Review of a minibinder designed against CutA1

The starting design was a helical minibinder of 93 residues, modelled with its second and fourth helices against CutA1, a divalent ion tolerance protein from Pterygota. All structures were predicted, and every verdict on binding came from scoring their interfaces, not from measurement.

Target sequence: MGDKIPTPYESGSNSVVFVTTPTKDAARKLARCITEHKLAACVNIIPQIESIYVWEGKVNEDSEYLMMIKTRTERIDELSKYVSENHPYSVAEVISLPIENGNLPYLNWIRETVPEKPVPK

Starting binder sequence: GSSFYRSLSPRERRAFRKLYRFLEENAEMFARIMRRSSGEDREELLSHLDQAIRAYAAYAAASEEDQLRRAREADHAMRRLVKAFERLREELQ

In silico complex, binder last:
Amino acid sequence: MGDKIPTPYESGSNSVVFVTTPTKDAARKLARCITEHKLAACVNIIPQIESIYVWEGKVNEDSEYLMMIKTRTERIDELSKYVSENHPYSVAEVISLPIENGNLPYLNWIRETVPEKPVPK
Amino acid sequence: GSSFYRSLSPRERRAFRKLYRFLEENAEMFARIMRRSSGEDREELLSHLDQAIRAYAAYAAASEEDQLRRAREADHAMRRLVKAFERLREELQ
């Protein structure tokens, strides 16, 4: 009698999403909210990043926070909308990369933690 | 809340929402900074606030063609305000 074979990971079905915030409080609030709403399985907050960019011809340097979010790729549009609505900036810095592969139990945990996209009626 | 915010049109309220939310969420700390910081630091923070107000007003008035540019300008002004606020908050702690 055989047990079920674990579902193989489909490359790109989970993603890492990066969000930059200007303060720790903004990062923590967003992280708690998206996790509580089941839009993310896990958020790592990386403090003390430096953001270096050109604005109006001058180099700017700011200390900021980076959120590293793990979730289902199909939920990224909803996640991005939630972040945009609740981020301190009107044009929130949200980008993502698909997860090609990894440790299967961990990848499955992400899938088990974040529900599938609701089916439209 | 501010009577200025309540007098805004729905379009203006949407444009100012990020600034208003920041001010509302940090009202107590703003008051503490105003009481305890040097005059020079208070003037700096208020200057950033004024610049943010002006940038969000321009965003609220923007034509469709200019909306993204004005939103980015408002975000930059917000960034300056937030960083000045955070620095002064840390100095009080």

On binder helix 2, K18 hydrogen-bonded to the backbone of target S84, E85 and H87, where a helix gave way to a loop. Binder helix 4 ran from target W55, past that loop, to target D25. Along it, D75 met the backbone of target S90 and V91, H76 lay against target Y53 and W55, and R79 reached the acidic target residues D62, E64 and E93. This was the first working design, and each candidate was a set of binder edits made to the working design of the time and compared with it.

Y56E+R72L+D75Y scored below the working design and could not be placed confidently on the target. Binder Y56 had only grazed the surface, while R72 had rested on target W55. A tyrosine at 75 probably could not reproduce the compact aspartate's hydrogen bonds to the target loop, although that edit was not tested alone.

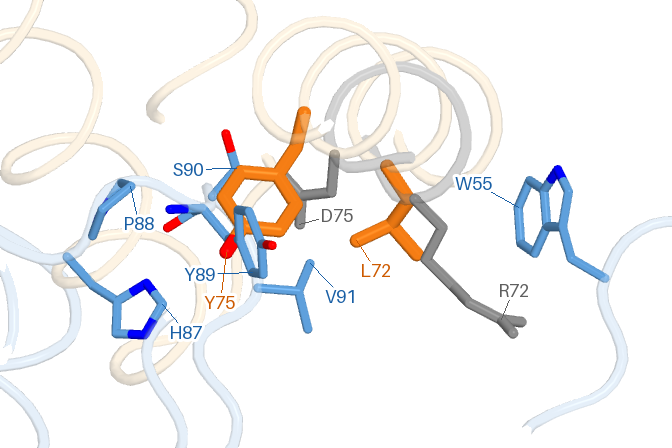
D75Y and R72L, overlaid on the earlier pose near target W55, Y89, S90 and V91, with old side chains in gray, new ones in orange and target residues in blue. These views use one predicted model apiece and draw its polar contacts as dashes; the text counts only contacts that most of the models share.

E25D+L68E+R79S was strongly disfavored by the calculation, and no reliable pose emerged. Serine has neither the reach nor the charge with which R79 had bridged to the target's acidic patch, making it a likely cause. The other edits shortened the binder's partner for target K29 and put a charge where leucine had brushed target V91.

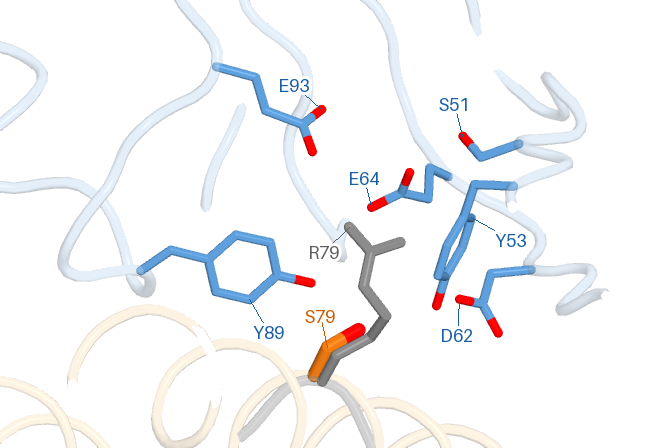
R79S, overlaid on the earlier pose beside target Y53, D62, E64 and E93.

K18N+H76K+R79L scored below the working design, with its placement uncertain. Asparagine was probably too short to reach the backbone groups that K18 had engaged, and leucine could form none of R79's salt bridges. The binder also gave up the ring that had lain against target Y53 and W55.

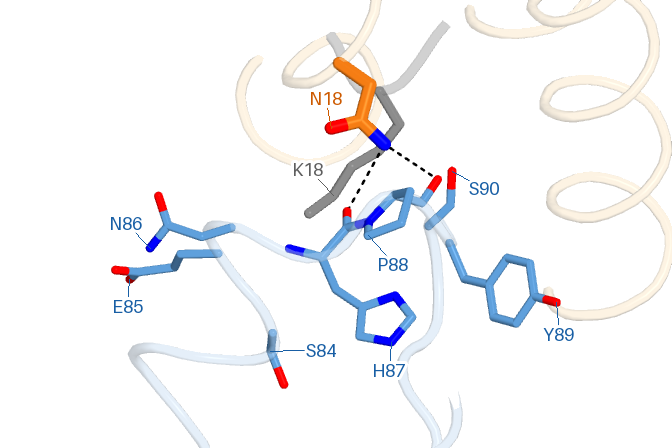
K18N beside the target stretch from S84 to S90.

The calculation strongly disfavored E25Y+R72M+H76V. These edits removed the charge paired with target K29 and changed side chains that had covered target W55. A short, branched valine may have been a poor substitute for histidine on that aromatic surface, but there was no dependable model to check this against.

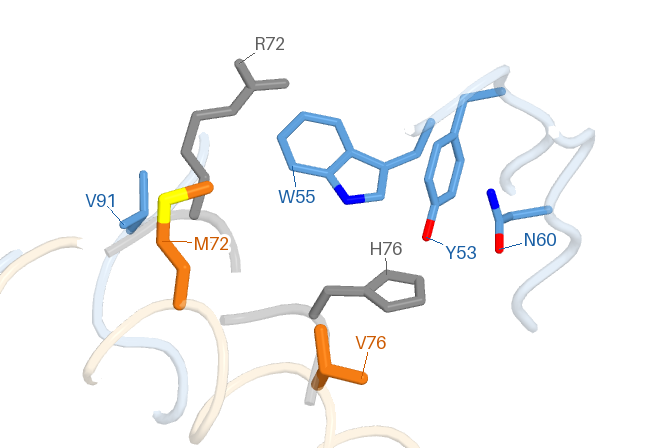
H76V and R72M with target Y53, W55, N60 and V91.

R17E+H48L scored above the working design and replaced it. Binder R17 had hydrogen-bonded to the backbone of target E85, whereas E17 made no lasting contact, and position 48 in helix 3 made none before or after. Elsewhere, binder M78 shifted from target Y89 to P88, R79 gained a hydrogen bond to target Y89, and V82 reached target T23. Binder R80 lost its salt bridge to target D62, and K83 its bond to the target P22 backbone. These mixed changes did not clearly explain the gain.

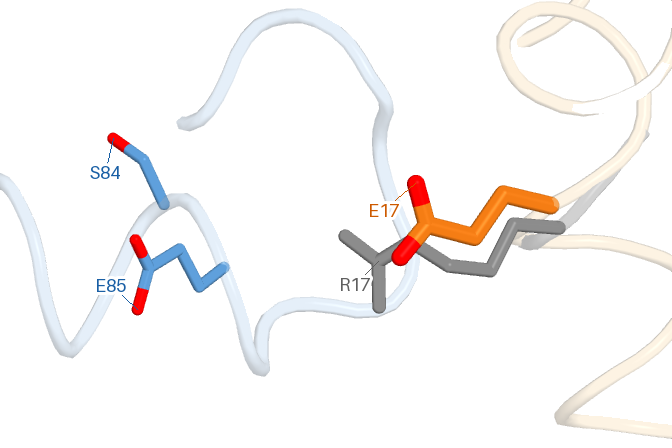
R17E near target S84 and E85.

E73Q+H76F+V82L was strongly favored, and all three edits were carried forward. Binder Q73 stayed against target W55 and hydrogen-bonded to target E56, which suits a neutral amide better than another acid. F76 gave up histidine's hydrogen bond to target Y53 but kept a ring, now larger and less polar, against target Y53 and W55. L82 settled on target P88, where valine had touched target P22 and T23. Binder R69 also gained packing against target W55, and R79 against target E64. Better nonpolar coverage plausibly helped, though no single edit could be credited.

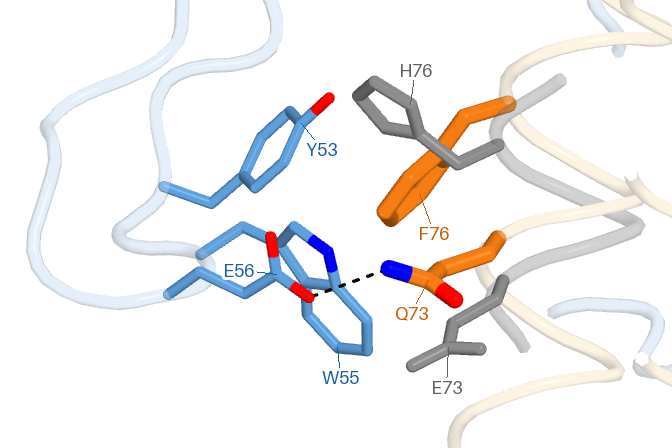
H76F and E73Q with target Y53, W55 and E56.

R69Y+Q73E scored about level with the working design and was not kept. Binder Y69 remained on target W55 and exchanged arginine's salt bridge to target E56 for packing and a hydrogen bond. E73 gained a hydrogen bond to target W55 but brought a negative charge close to target E56. Either the gains and losses cancelled, or both positions were fairly tolerant.

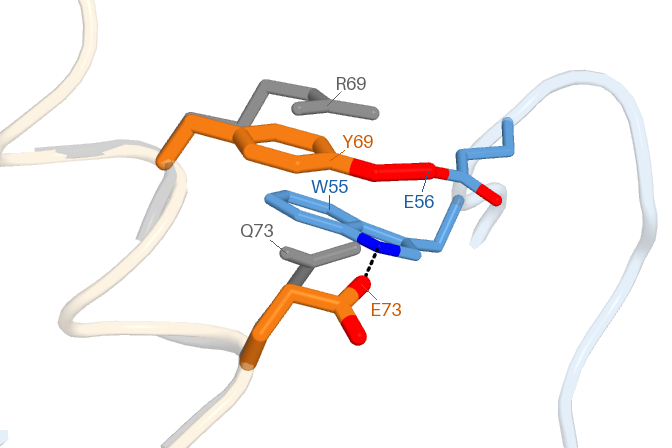
Q73E and R69Y beside target W55 and E56.

R72P+Q73E+F76K scored far below the working design. Binder K76 left target Y53 and W55 to hydrogen-bond with target N60, and E73 lost its hold on target W55 while sitting near the like-charged target E56. P72 still touched target W55, but proline tends to distort a helix. That may be why binder L68 and R69 lost their packing, a loss that a new contact between Y59 and target S90 evidently did not offset.

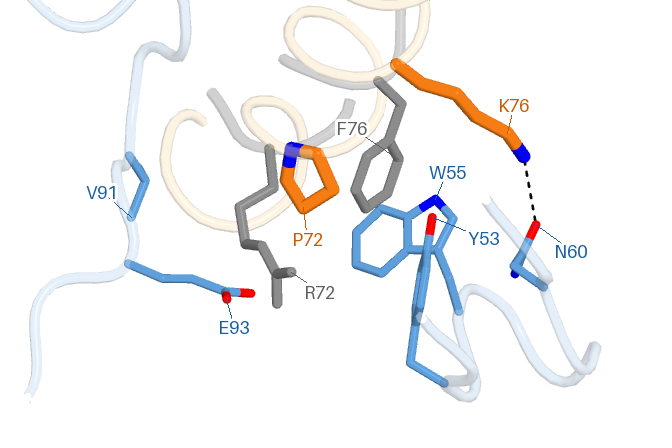
R72P and F76K with target Y53, W55 and N60.

R69G+L82K was heavily disfavored and yielded no trustworthy pose. Glycine removed the side chain that had engaged target W55 and E56, and may also have loosened helix 4. Lysine introduced a charge where leucine had covered the nonpolar ring of target P88.

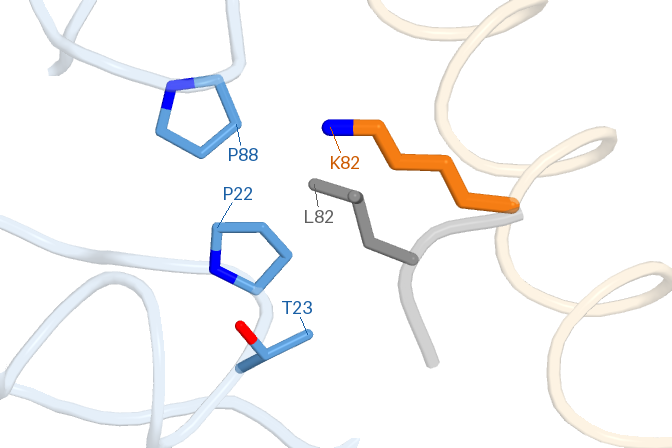
L82K near target P22, T23 and P88.

K18L+R72M+D75F scored far lower than the working design, and its position on the target was unresolved. Binder K18 and D75 had both hydrogen-bonded to backbone in and around the target loop. Leucine and phenylalanine side chains cannot do so, and probably left those polar groups without partners. Any effect of R72M was hidden among these changes.

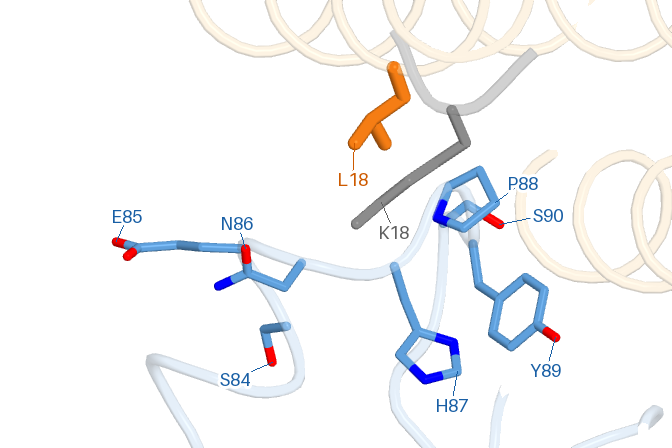
K18L alongside target S84, E85, H87 and P88.

The calculation disfavored R72W+F76T+E86D. Binder W72 spread across target Y53 and W55, but T76 no longer held any regular contact, suggesting that a ring at 72 did not replace one at 76. D86 may also have contributed: it still touched target T23, but lost glutamate's hydrogen bonds to the backbone of target K24 and D25 and lay near the latter's negative charge.

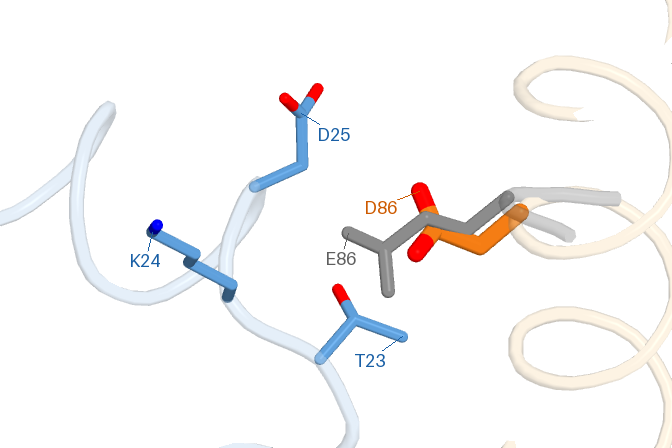
E86D with target T23, K24 and D25.

R6E+E17R+A31D was favored by the calculation and became the working design. None of these positions, in helices 1 and 2, contacted the target consistently before or after, so the contacts did not explain the result. Position 17 returned to its original arginine without recovering the bond to target E85.

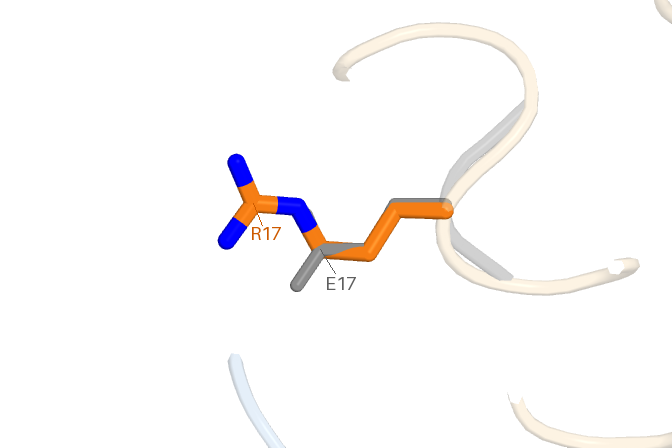
E17R, with no target residue near enough to be drawn.

R79E+R89Y scored far below the working design, leaving no credible model of the complex. Binder R79 had formed salt bridges with target D62 and E64, so a glutamate there would be expected to repel its former partners. Tyrosine at binder position 89 also removed the charge paired with target D25.

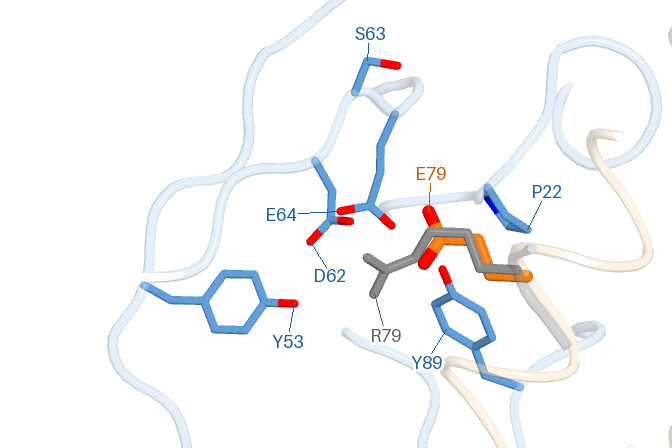
R79E, overlaid on the earlier pose among target P22, D62, E64 and Y89.

R69G+D75S+F76M was strongly disfavored, and the binder could not be positioned with confidence. Serine can hydrogen-bond, but it lacks the charge and reach that aspartate had offered the backbone of target S90 and V91. The other edits probably thinned the packing around target W55 at the same time.

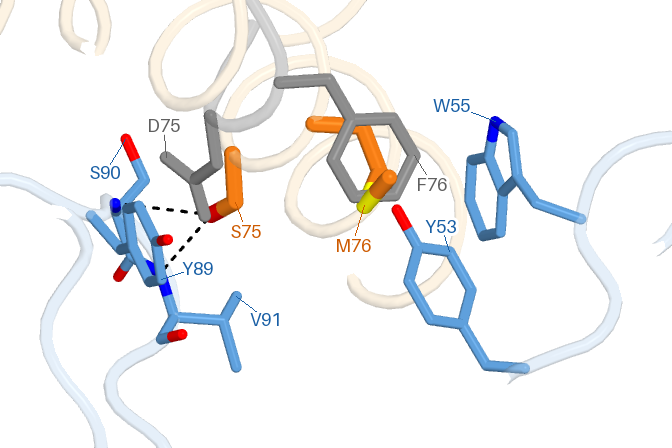
D75S and F76M with target Y53, W55, S90 and V91.

E25R+A71V+R89I scored below the working design. Binder V71 made fuller contact with target V91 than alanine had, but L68 and R72 both lost theirs, so the added bulk may simply have displaced its neighbours. The salt bridges to target K29 and D25 disappeared, with binder R25 only skimming target N86 and I89 finding no stable partner. Binder R21 also lost its hydrogen bond to target N86.

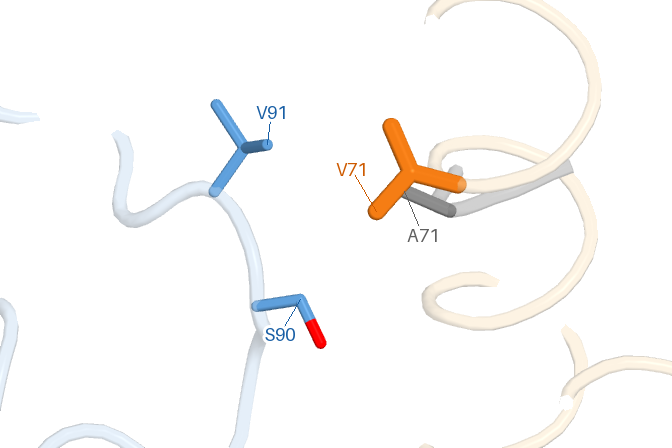
A71V beside target S90 and V91.

The calculation heavily disfavored D75I+F76Q and gave it no reliable placement. The pair put a nonpolar side chain where the target loop offered backbone hydrogen bonds, and a polar one where target Y53 and W55 offered aromatic surface. Either mismatch could have accounted for the drop.

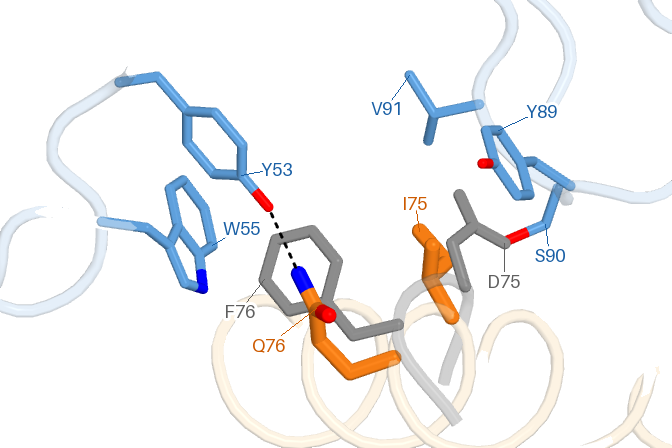
D75I and F76Q with target Y53, W55, Y89 and S90.

K18L+F76M+M78E scored far below the working design, again without a settled pose. Besides giving up K18's hydrogen bonds and the ring at 76, the binder placed an acid where M78 had rested on target P88. Burying a charge against proline would probably be costly.

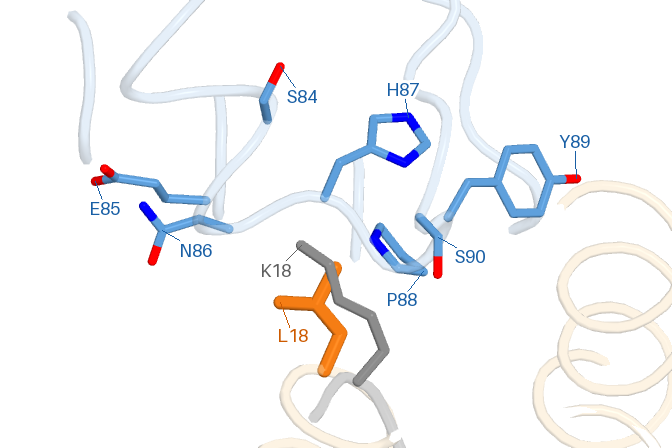
K18L facing target residues S84 through S90.

R21A+L68V+D75F was strongly disfavored, and its binding geometry remained uncertain. Alanine could not keep R21's hydrogen bonds to target E85 and N86, and valine shortened the side chain lying on target V91. As in every earlier replacement of D75, the loss of its backbone bonds was a plausible but unisolated cause.

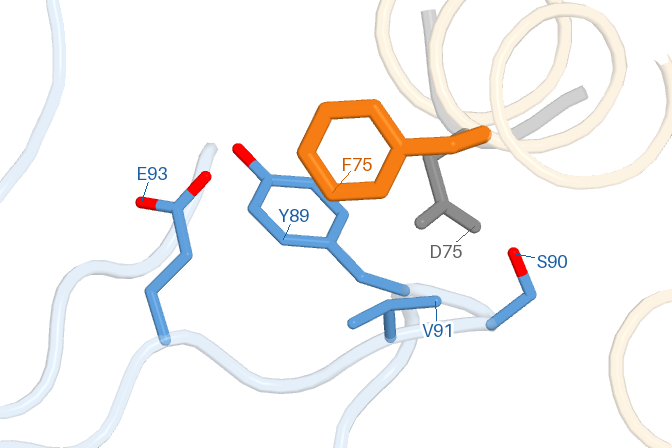
D75F near target Y89, S90, V91 and E93.

R79F+E86Q scored far below the working design. Binder F79 still fitted against target P22, D62 and Y89, but the salt bridges to target D62 and E64 and the hydrogen bond to target Y89 were gone. This suggested that filling the site was not enough without arginine's polar interactions. Q86 stayed on target T23 but lost the bond to the target D25 backbone, while binder K83 regained one to the target P22 backbone.

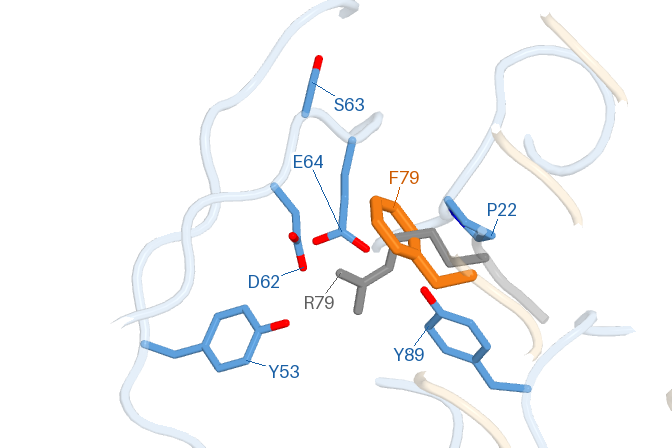
R79F among target P22, Y53, D62, E64 and Y89.

The best design overall was the one produced by R6E+E17R+A31D. It differed from the start by R6E+A31D+H48L+E73Q+H76F+V82L, scored far above it, and had a confidently predicted interface.

Final binder sequence: GSSFYESLSPRERRAFRKLYRFLEENAEMFDRIMRRSSGEDREELLSLLDQAIRAYAAYAAASEEDQLRRARQADFAMRRLLKAFERLREELQ

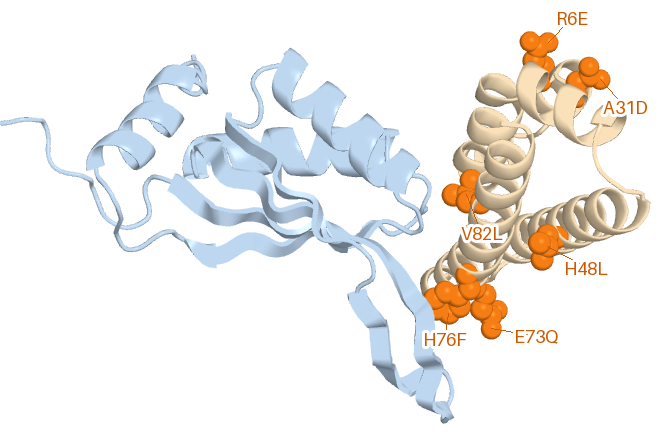
The final complex, with the target in pale blue, the binder in pale orange and the side chains that differ from the start as orange spheres.

The predictions favored a binder with polar anchors at the centre of the site: lysine at 18 and aspartate at 75 for the target backbone between S84 and V91, and arginine at 79 for target D62 and E64. Around these, they favored nonpolar cover, with phenylalanine at 76 on target Y53 and W55, and methionine at 78 and leucine at 82 on target P88. At the edges, the preferred design paired binder E25 with target K29, R89 with target D25, and R69 and Q73 with target E56, although 69 and 73 tolerated a joint change.

Because edits always came in groups, these preferences were inferences from recurring patterns. Every candidate that replaced K18, D75, R79 or F76 scored lower. The calculations also argued against acid facing the target's acidic patch, charge against target P88, and glycine or proline in binder helix 4.